Scientist: The target is a bacterial macro domain-containing protein: MIKYVKGDILLDKAQLVAHGVAPNDHFNQGLALSLRENWPGMYKDFRHYCQTQHPAPGTLWVWVAADGTRFANLLTQEGVQEHGAKPGKASVSHVNHCLRELRKLVESEGVNTVALPRLATGVGGLDWQDVKPLIENHLGDLGATVHVYETYVPGQAA

The starting nanobody, numbered sequentially like the target, is: QVQLVESGGGLVQPGGSLRLSCAASGFTFSDKFMIWVRQAPGKGPEWIAYIYRNSIQYRDDSTKGRFTISRDNAKNTLYLQMTSLKPEDTALYYCARDRFKNNRLVYRGPGTQVTVSS

Backbone model:
Amino acid sequence: MIKYVKGDILLDKAQLVAHGVAPNDHFNQGLALSLRENWPGMYKDFRHYCQTQHPAPGTLWVWVAADGTRFANLLTQEGVQEHGAKPGKASVSHVNHCLRELRKLVESEGVNTVALPRLATGVGGLDWQDVKPLIENHLGDLGATVHVYETYVPGQAA
Amino acid sequence: QVQLVESGGGLVQPGGSLRLSCAASGFTFSDKFMIWVRQAPGKGPEWIAYIYRNSIQYRDDSTKGRFTISRDNAKNTLYLQMTSLKPEDTALYYCARDRFKNNRLVYRGPGTQVTVSS
């Protein structure tokens, strides 16, 4: 069941928190920067993963925080190709593939609560009107509670 | 019925190596989070490493670079390769399937003892 909420996704108590990234992302802006500041271990491990495994867009990578929260890093964007370069843009196709993989994770592991942002609309550059239906198509009929943070309110729990 | 059976433990000198195995049955092994956990005498359980498909994570720097988690989906087997073993690595080692949050172990094996002593 999808619930559109406002607040700070980083205060959500969900079992699984998803967000969009690029291969070799530096986590330099927006939600990614907040994630790097709060979970620097995830950032370091993601960089190592990308440098050793060269993941493609359309895939996901999971990281587990000390309190047991799982972060699904959805590779919605084209990779950073050169040293210091910005991440590439997202595509509807890559977002669609990432959401399919996220659904598989939710079902196979019996996840009860999921939180995600306006996926791929910040640095990724997609319009929310194009992303929202994809989220609904893949996650809308899950038994899990899915919080979609449609409005960012820093420091406010949803 | 879910079964997890560990093997490969034993007595080893400091600086030595061991390879632990965990044979899994009764579930679809390839699409589950699998973990290695250890429990030293008088201590609570301590997770070591998670693996989910291509996602691998190690708990902290004390085992990172010395321990390697891997899986063989064709054999339904999880592995922990341990090198440069230290006395503080002495523990009961077991594999598990974990549920999200609270780090409770849903299904675990009986464990295999690793003792590092001269």

Colleague: Every structure and binding outcome here is a prediction, with no measurement behind it.

Scientist: What does F33Q+V106F do to the nanobody?

Colleague: It is predicted to bind worse than the start. In CDR1, F33 lies against target V62, R70, L105 and E109, while V106 in CDR3 makes no lasting contact. The variant cannot be placed reliably, so the cause is unclear.

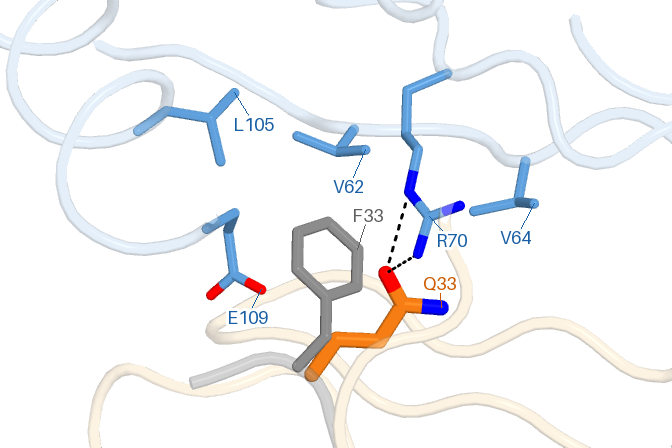
F33Q is shown near target V62, R70, L105 and E109, with the old side chain gray, the new one orange and target residues blue. Only one of the repeated predictions is pictured each time, with dashes for its possible hydrogen bonds; some don't hold up in repeat predictions, and the text doesn't count them.

Scientist: And Y52R+F100I?

Colleague: Predicted binding is far worse than the start, with no dependable pose. Y52 in CDR2 covers target V62 and L105, and F100 in CDR3 rests on target R70, E109 and V111. Losing either ring may leave nonpolar surface poorly covered.

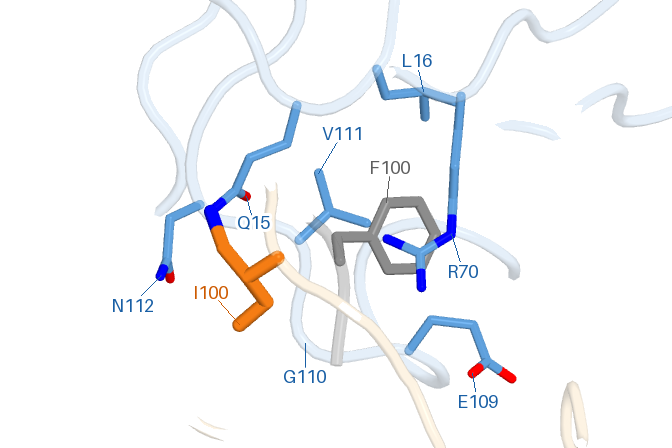
F100I is shown with target Q15, R70, E109 and V111.

Scientist: What about D98L+L105F in CDR3?

Colleague: It is predicted to bind about as well, so the start stays. Leucine gives up D98's salt bridge to target R70, and binder position 105 has no steady contact either way. Binder N103 gains a hydrogen bond to that arginine, perhaps compensating, while binder K101 loses one to target T69.

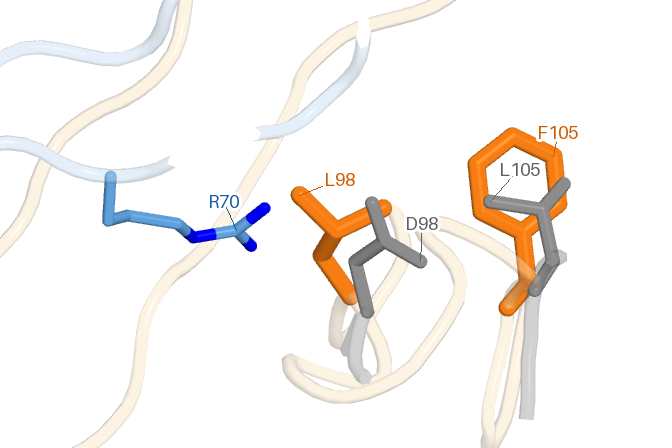
D98L+L105F is shown with target R70.

Scientist: How does F33Q+D98P fare?

Colleague: This variant is predicted to bind far better and becomes the best design so far. Q33 keeps the backbone hydrogen bond to target E109 and adds a hydrogen bond to target R70, which P98 only grazes. Binder K32 and Y50 gain contact with target S108 and V62, respectively. Glutamine may replace aspartate as the arginine's partner while proline stiffens the loop. Since F33Q lost alongside V106F, context seems to matter.

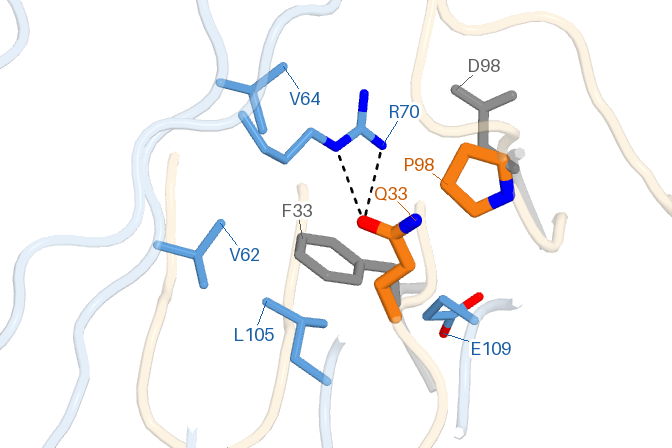
F33Q+D98P is shown with target V62, R70, L105 and E109.

Scientist: What happens with R99I+N102F on top of that?

Colleague: Predicted binding gets far worse, and the placement becomes uncertain. Binder R99 and N102 make backbone hydrogen bonds with target R70 and D67, respectively. Greasy replacements might disturb this stretch of CDR3.

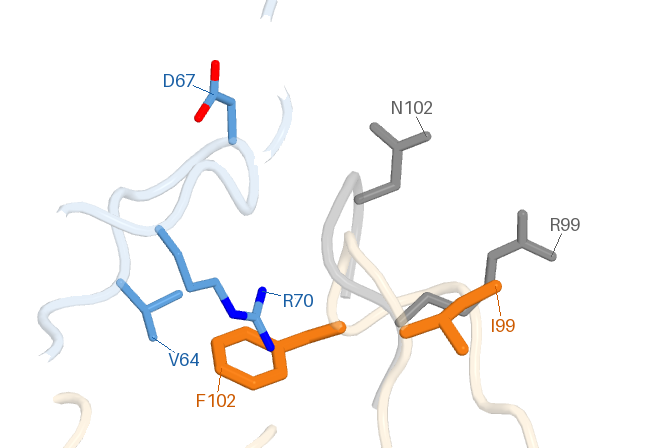
R99I+N102F is overlaid on the earlier pose, beside target V64, D67 and R70.

Scientist: And Y50P+Y52R in CDR2?

Colleague: That pair is predicted to bind far worse than the best design so far, without a trustworthy pose. Together the tyrosines cover target V62, V64 and L105. Arginine probably suits this hydrophobic patch poorly, and proline could distort the binder's strand.

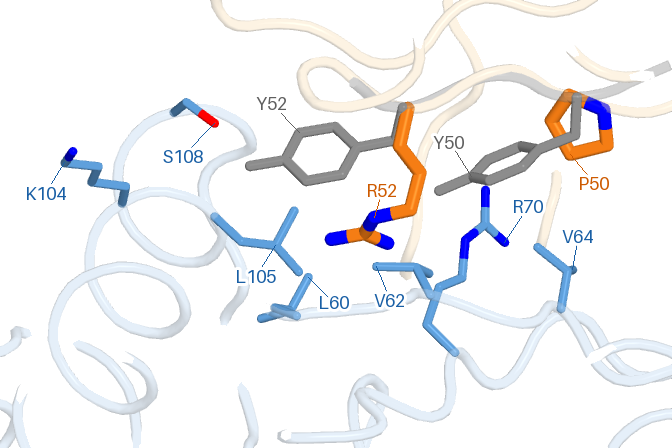
Y50P+Y52R is overlaid on the earlier pose, near target V62, V64 and L105.

Scientist: What about S55V+F100N?

Colleague: It is expected to bind far worse, and no clear arrangement emerges. Valine lacks the hydroxyl with which S55 in CDR2 can bond to the backbone of target V62. Asparagine probably cannot match F100's reach across target Q15, L16, R70, E109 and V111.

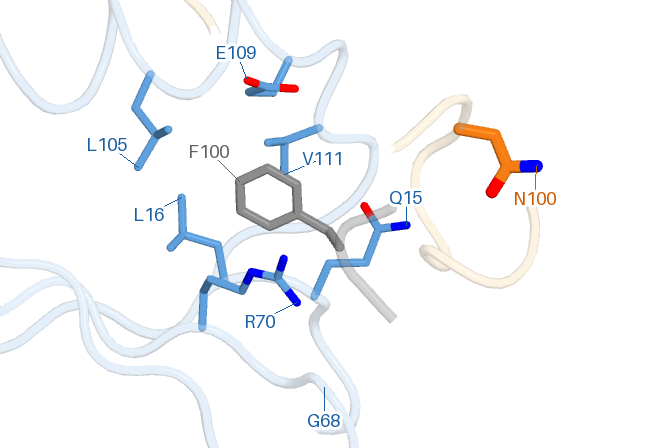
F100N is overlaid on the earlier pose, among target Q15, L16, R70, E109 and V111.

Scientist: How does R53H+N102K compare?

Colleague: The prediction is far worse binding. Histidine loses R53's salt bridge to target E101, and K102 merely brushes target D67 and G68, without the former backbone bond. Binder K101 also loses a salt bridge to target D67, and binder F100 its contact with target L16. Either change could be responsible.

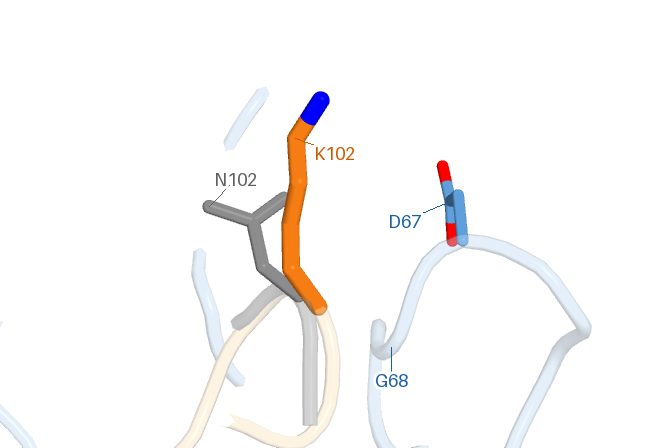
N102K is shown with target D67 and G68.

Scientist: And F100Y+N102F?

Colleague: These are predicted to bind far worse, with no reliable complex to inspect. Tyrosine adds a hydroxyl to a well-surrounded ring, and phenylalanine adds bulk where the loop meets target D67. Crowding at either site is possible.

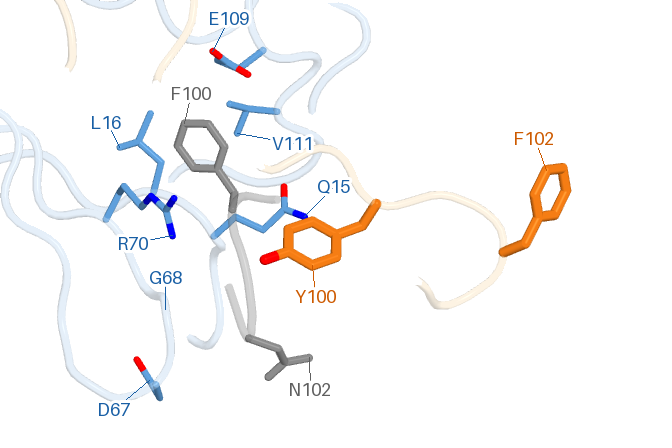
F100Y+N102F is overlaid on the earlier pose, near target Q15, D67, R70 and V111.

Scientist: What does Q33F+N54S do?

Colleague: It is predicted to bind worse. The restored ring covers target V62 and L105 but cannot make glutamine's hydrogen bond to target R70, which may be the cost. Binder position 54 in CDR2 stays peripheral, while binder K101 loses contact with target Q15 and its bridge to target D67.

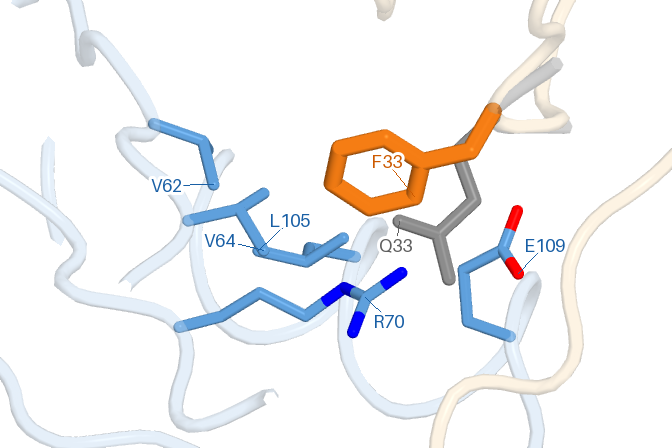
Q33F is shown with target V62, R70, L105 and E109.

Scientist: And D31Q+N54Y?

Colleague: Modelled binding is far worse, and the pose is unresolved. D31 in CDR1 sits against target S108 with a backbone hydrogen bond, while N54 only skims target Y49 and W61. Those contacts do not explain the size of the drop.

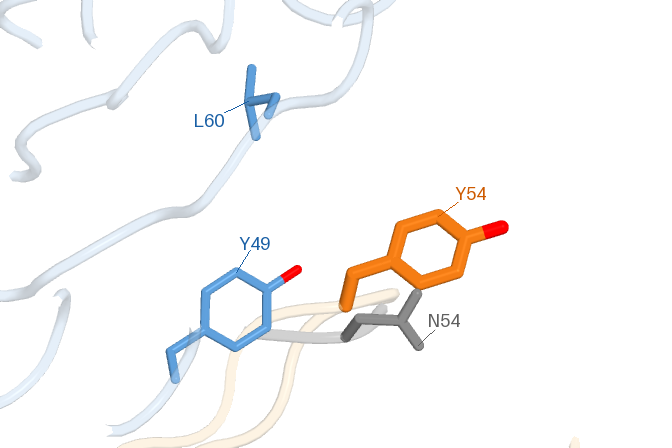
N54Y is overlaid on the earlier pose, beside target Y49 and L60.

Scientist: What comes of S55W+N102Q?

Colleague: The variant is predicted to bind far worse and finds no convincing fit. Tryptophan may be too large for serine's place against target V62, and the longer glutamine might unsettle the backbone pairing with target D67.

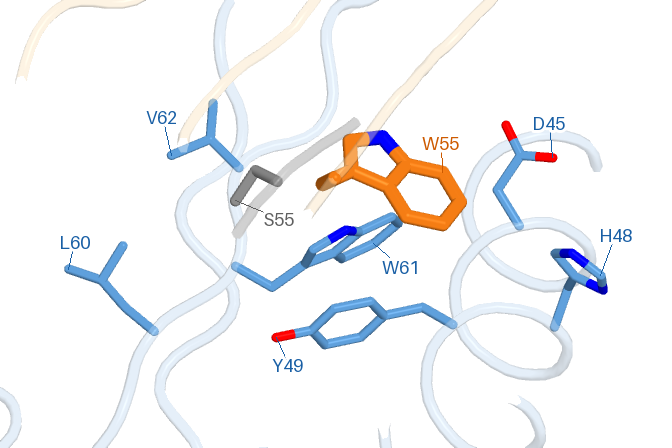
S55W is shown with target Y49, L60, W61 and V62.

Scientist: How about Y58F+R99P?

Colleague: It is predicted to bind better, and both changes join the best design so far. Position 58 in CDR2 makes no stable contact before or after. P99 keeps the backbone hydrogen bond to target R70, so that bond does not need the binder's arginine side chain. Binder R97 gains a salt bridge to target E109, though binder F100 leaves target L16. Proline may hold CDR3 in a useful shape, but neither change is tested alone.

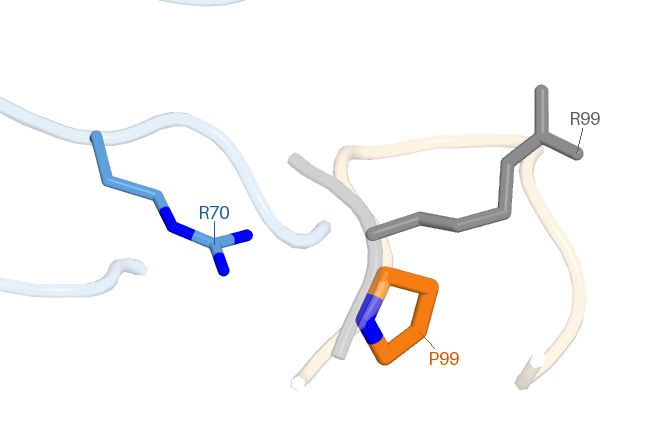
R99P is shown with target R70.

Scientist: From there, what does Q33F+P98A do?

Colleague: It makes predicted binding far worse. The hydrogen bond from position 33 to target R70 goes, as does binder R97's bridge to target E109, despite new bonds from binder Y50 to the target backbone. Alanine, like proline, hardly reaches the target, so any effect there may come from a looser loop.

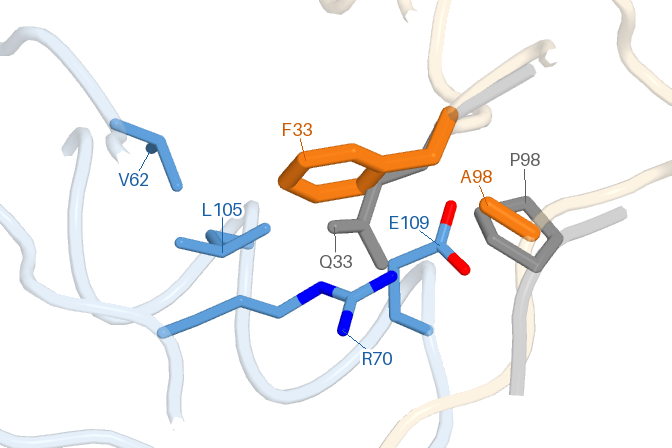
Q33F+P98A is shown with target V62, R70, L105 and E109.

Scientist: And Q33F+K101S?

Colleague: That is predicted to bind far worse. Position 33 again loses its bond to target R70. K101 lies along target K13 and Q15 and hydrogen-bonds to target T69, whereas the shorter serine bonds only to Q15. Both losses may contribute.

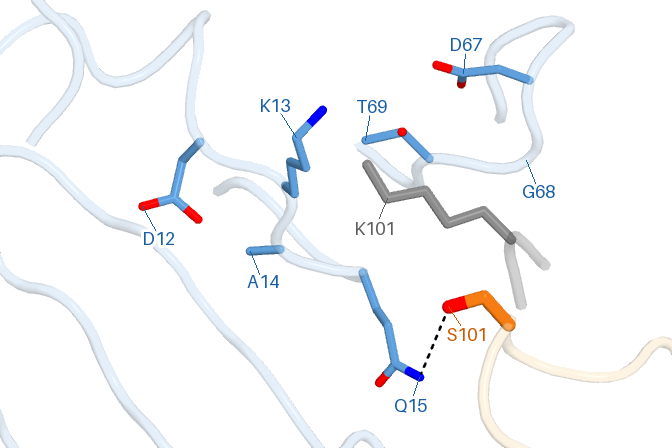
K101S is shown with target K13, Q15 and T69.

Scientist: What about Q33K+R97H?

Colleague: Far worse binding is predicted, with no settled placement. Lysine would put positive charge beside target R70, and the shorter, mostly neutral histidine is unlikely to keep R97's salt bridge to target E109.

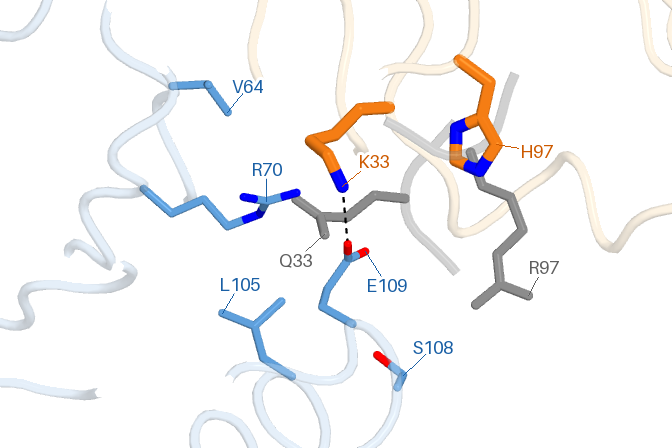
Q33K+R97H is shown with target R70, S108 and E109.

Scientist: And S55N+F100Y?

Colleague: It is predicted to bind far worse. N55 leans on target W61 and loses serine's bond to the backbone of target V62, while Y100 keeps the same neighbours as phenylalanine. Binder P98 gains a backbone bond to target R70, but CDR1 loosens its hold on target S108. The contacts point toward position 55 without clearing tyrosine.

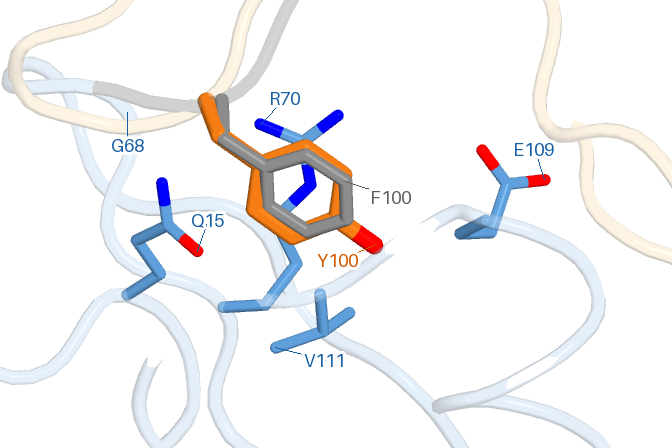
F100Y is shown with target Q15, R70, E109 and V111.

Scientist: Which design is best overall?

Colleague: The one carrying F33Q+Y58F+D98P+R99P, predicted to bind far better than the start, with a confidently modelled interface: QVQLVESGGGLVQPGGSLRLSCAASGFTFSDKQMIWVRQAPGKGPEWIAYIYRNSIQFRDDSTKGRFTISRDNAKNTLYLQMTSLKPEDTALYYCARPPFKNNRLVYRGPGTQVTVSS

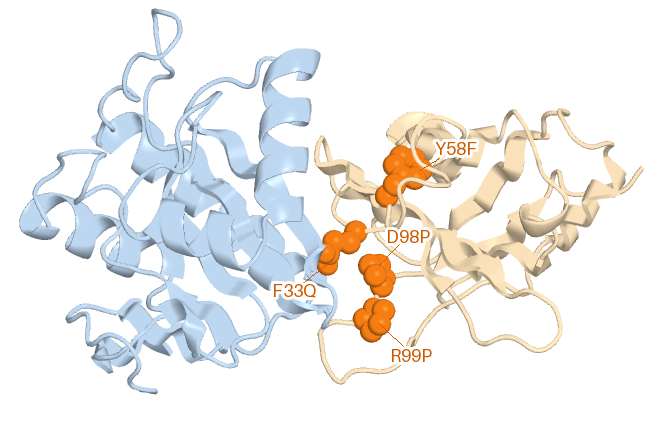
The final complex is shown with the target pale blue, the binder pale orange and side chains that differ from the start as orange spheres.

Scientist: So what does this target want from a binder?

Colleague: The predictions favor polar partners for target R70 and E109: a neutral glutamine at binder position 33, arginine at 97 and a backbone bond from 99, with prolines at 98 and 99 possibly steadying the loop. They favor aromatic cover too, with binder Y50 and Y52 over target V62, V64 and L105, and binder F100 beside target V111. Around these, the best design keeps a small S55 against the target backbone, R53 paired with target E101, a long K101 reaching target T69, and asparagine at 102.

Because the changes come in pairs, each preference is an inference. Still, the predictions argue against removing those rings, enlarging binder positions 55 or 102, or putting lysine at 33. Once P98 is in place, they also disfavor returning to F33.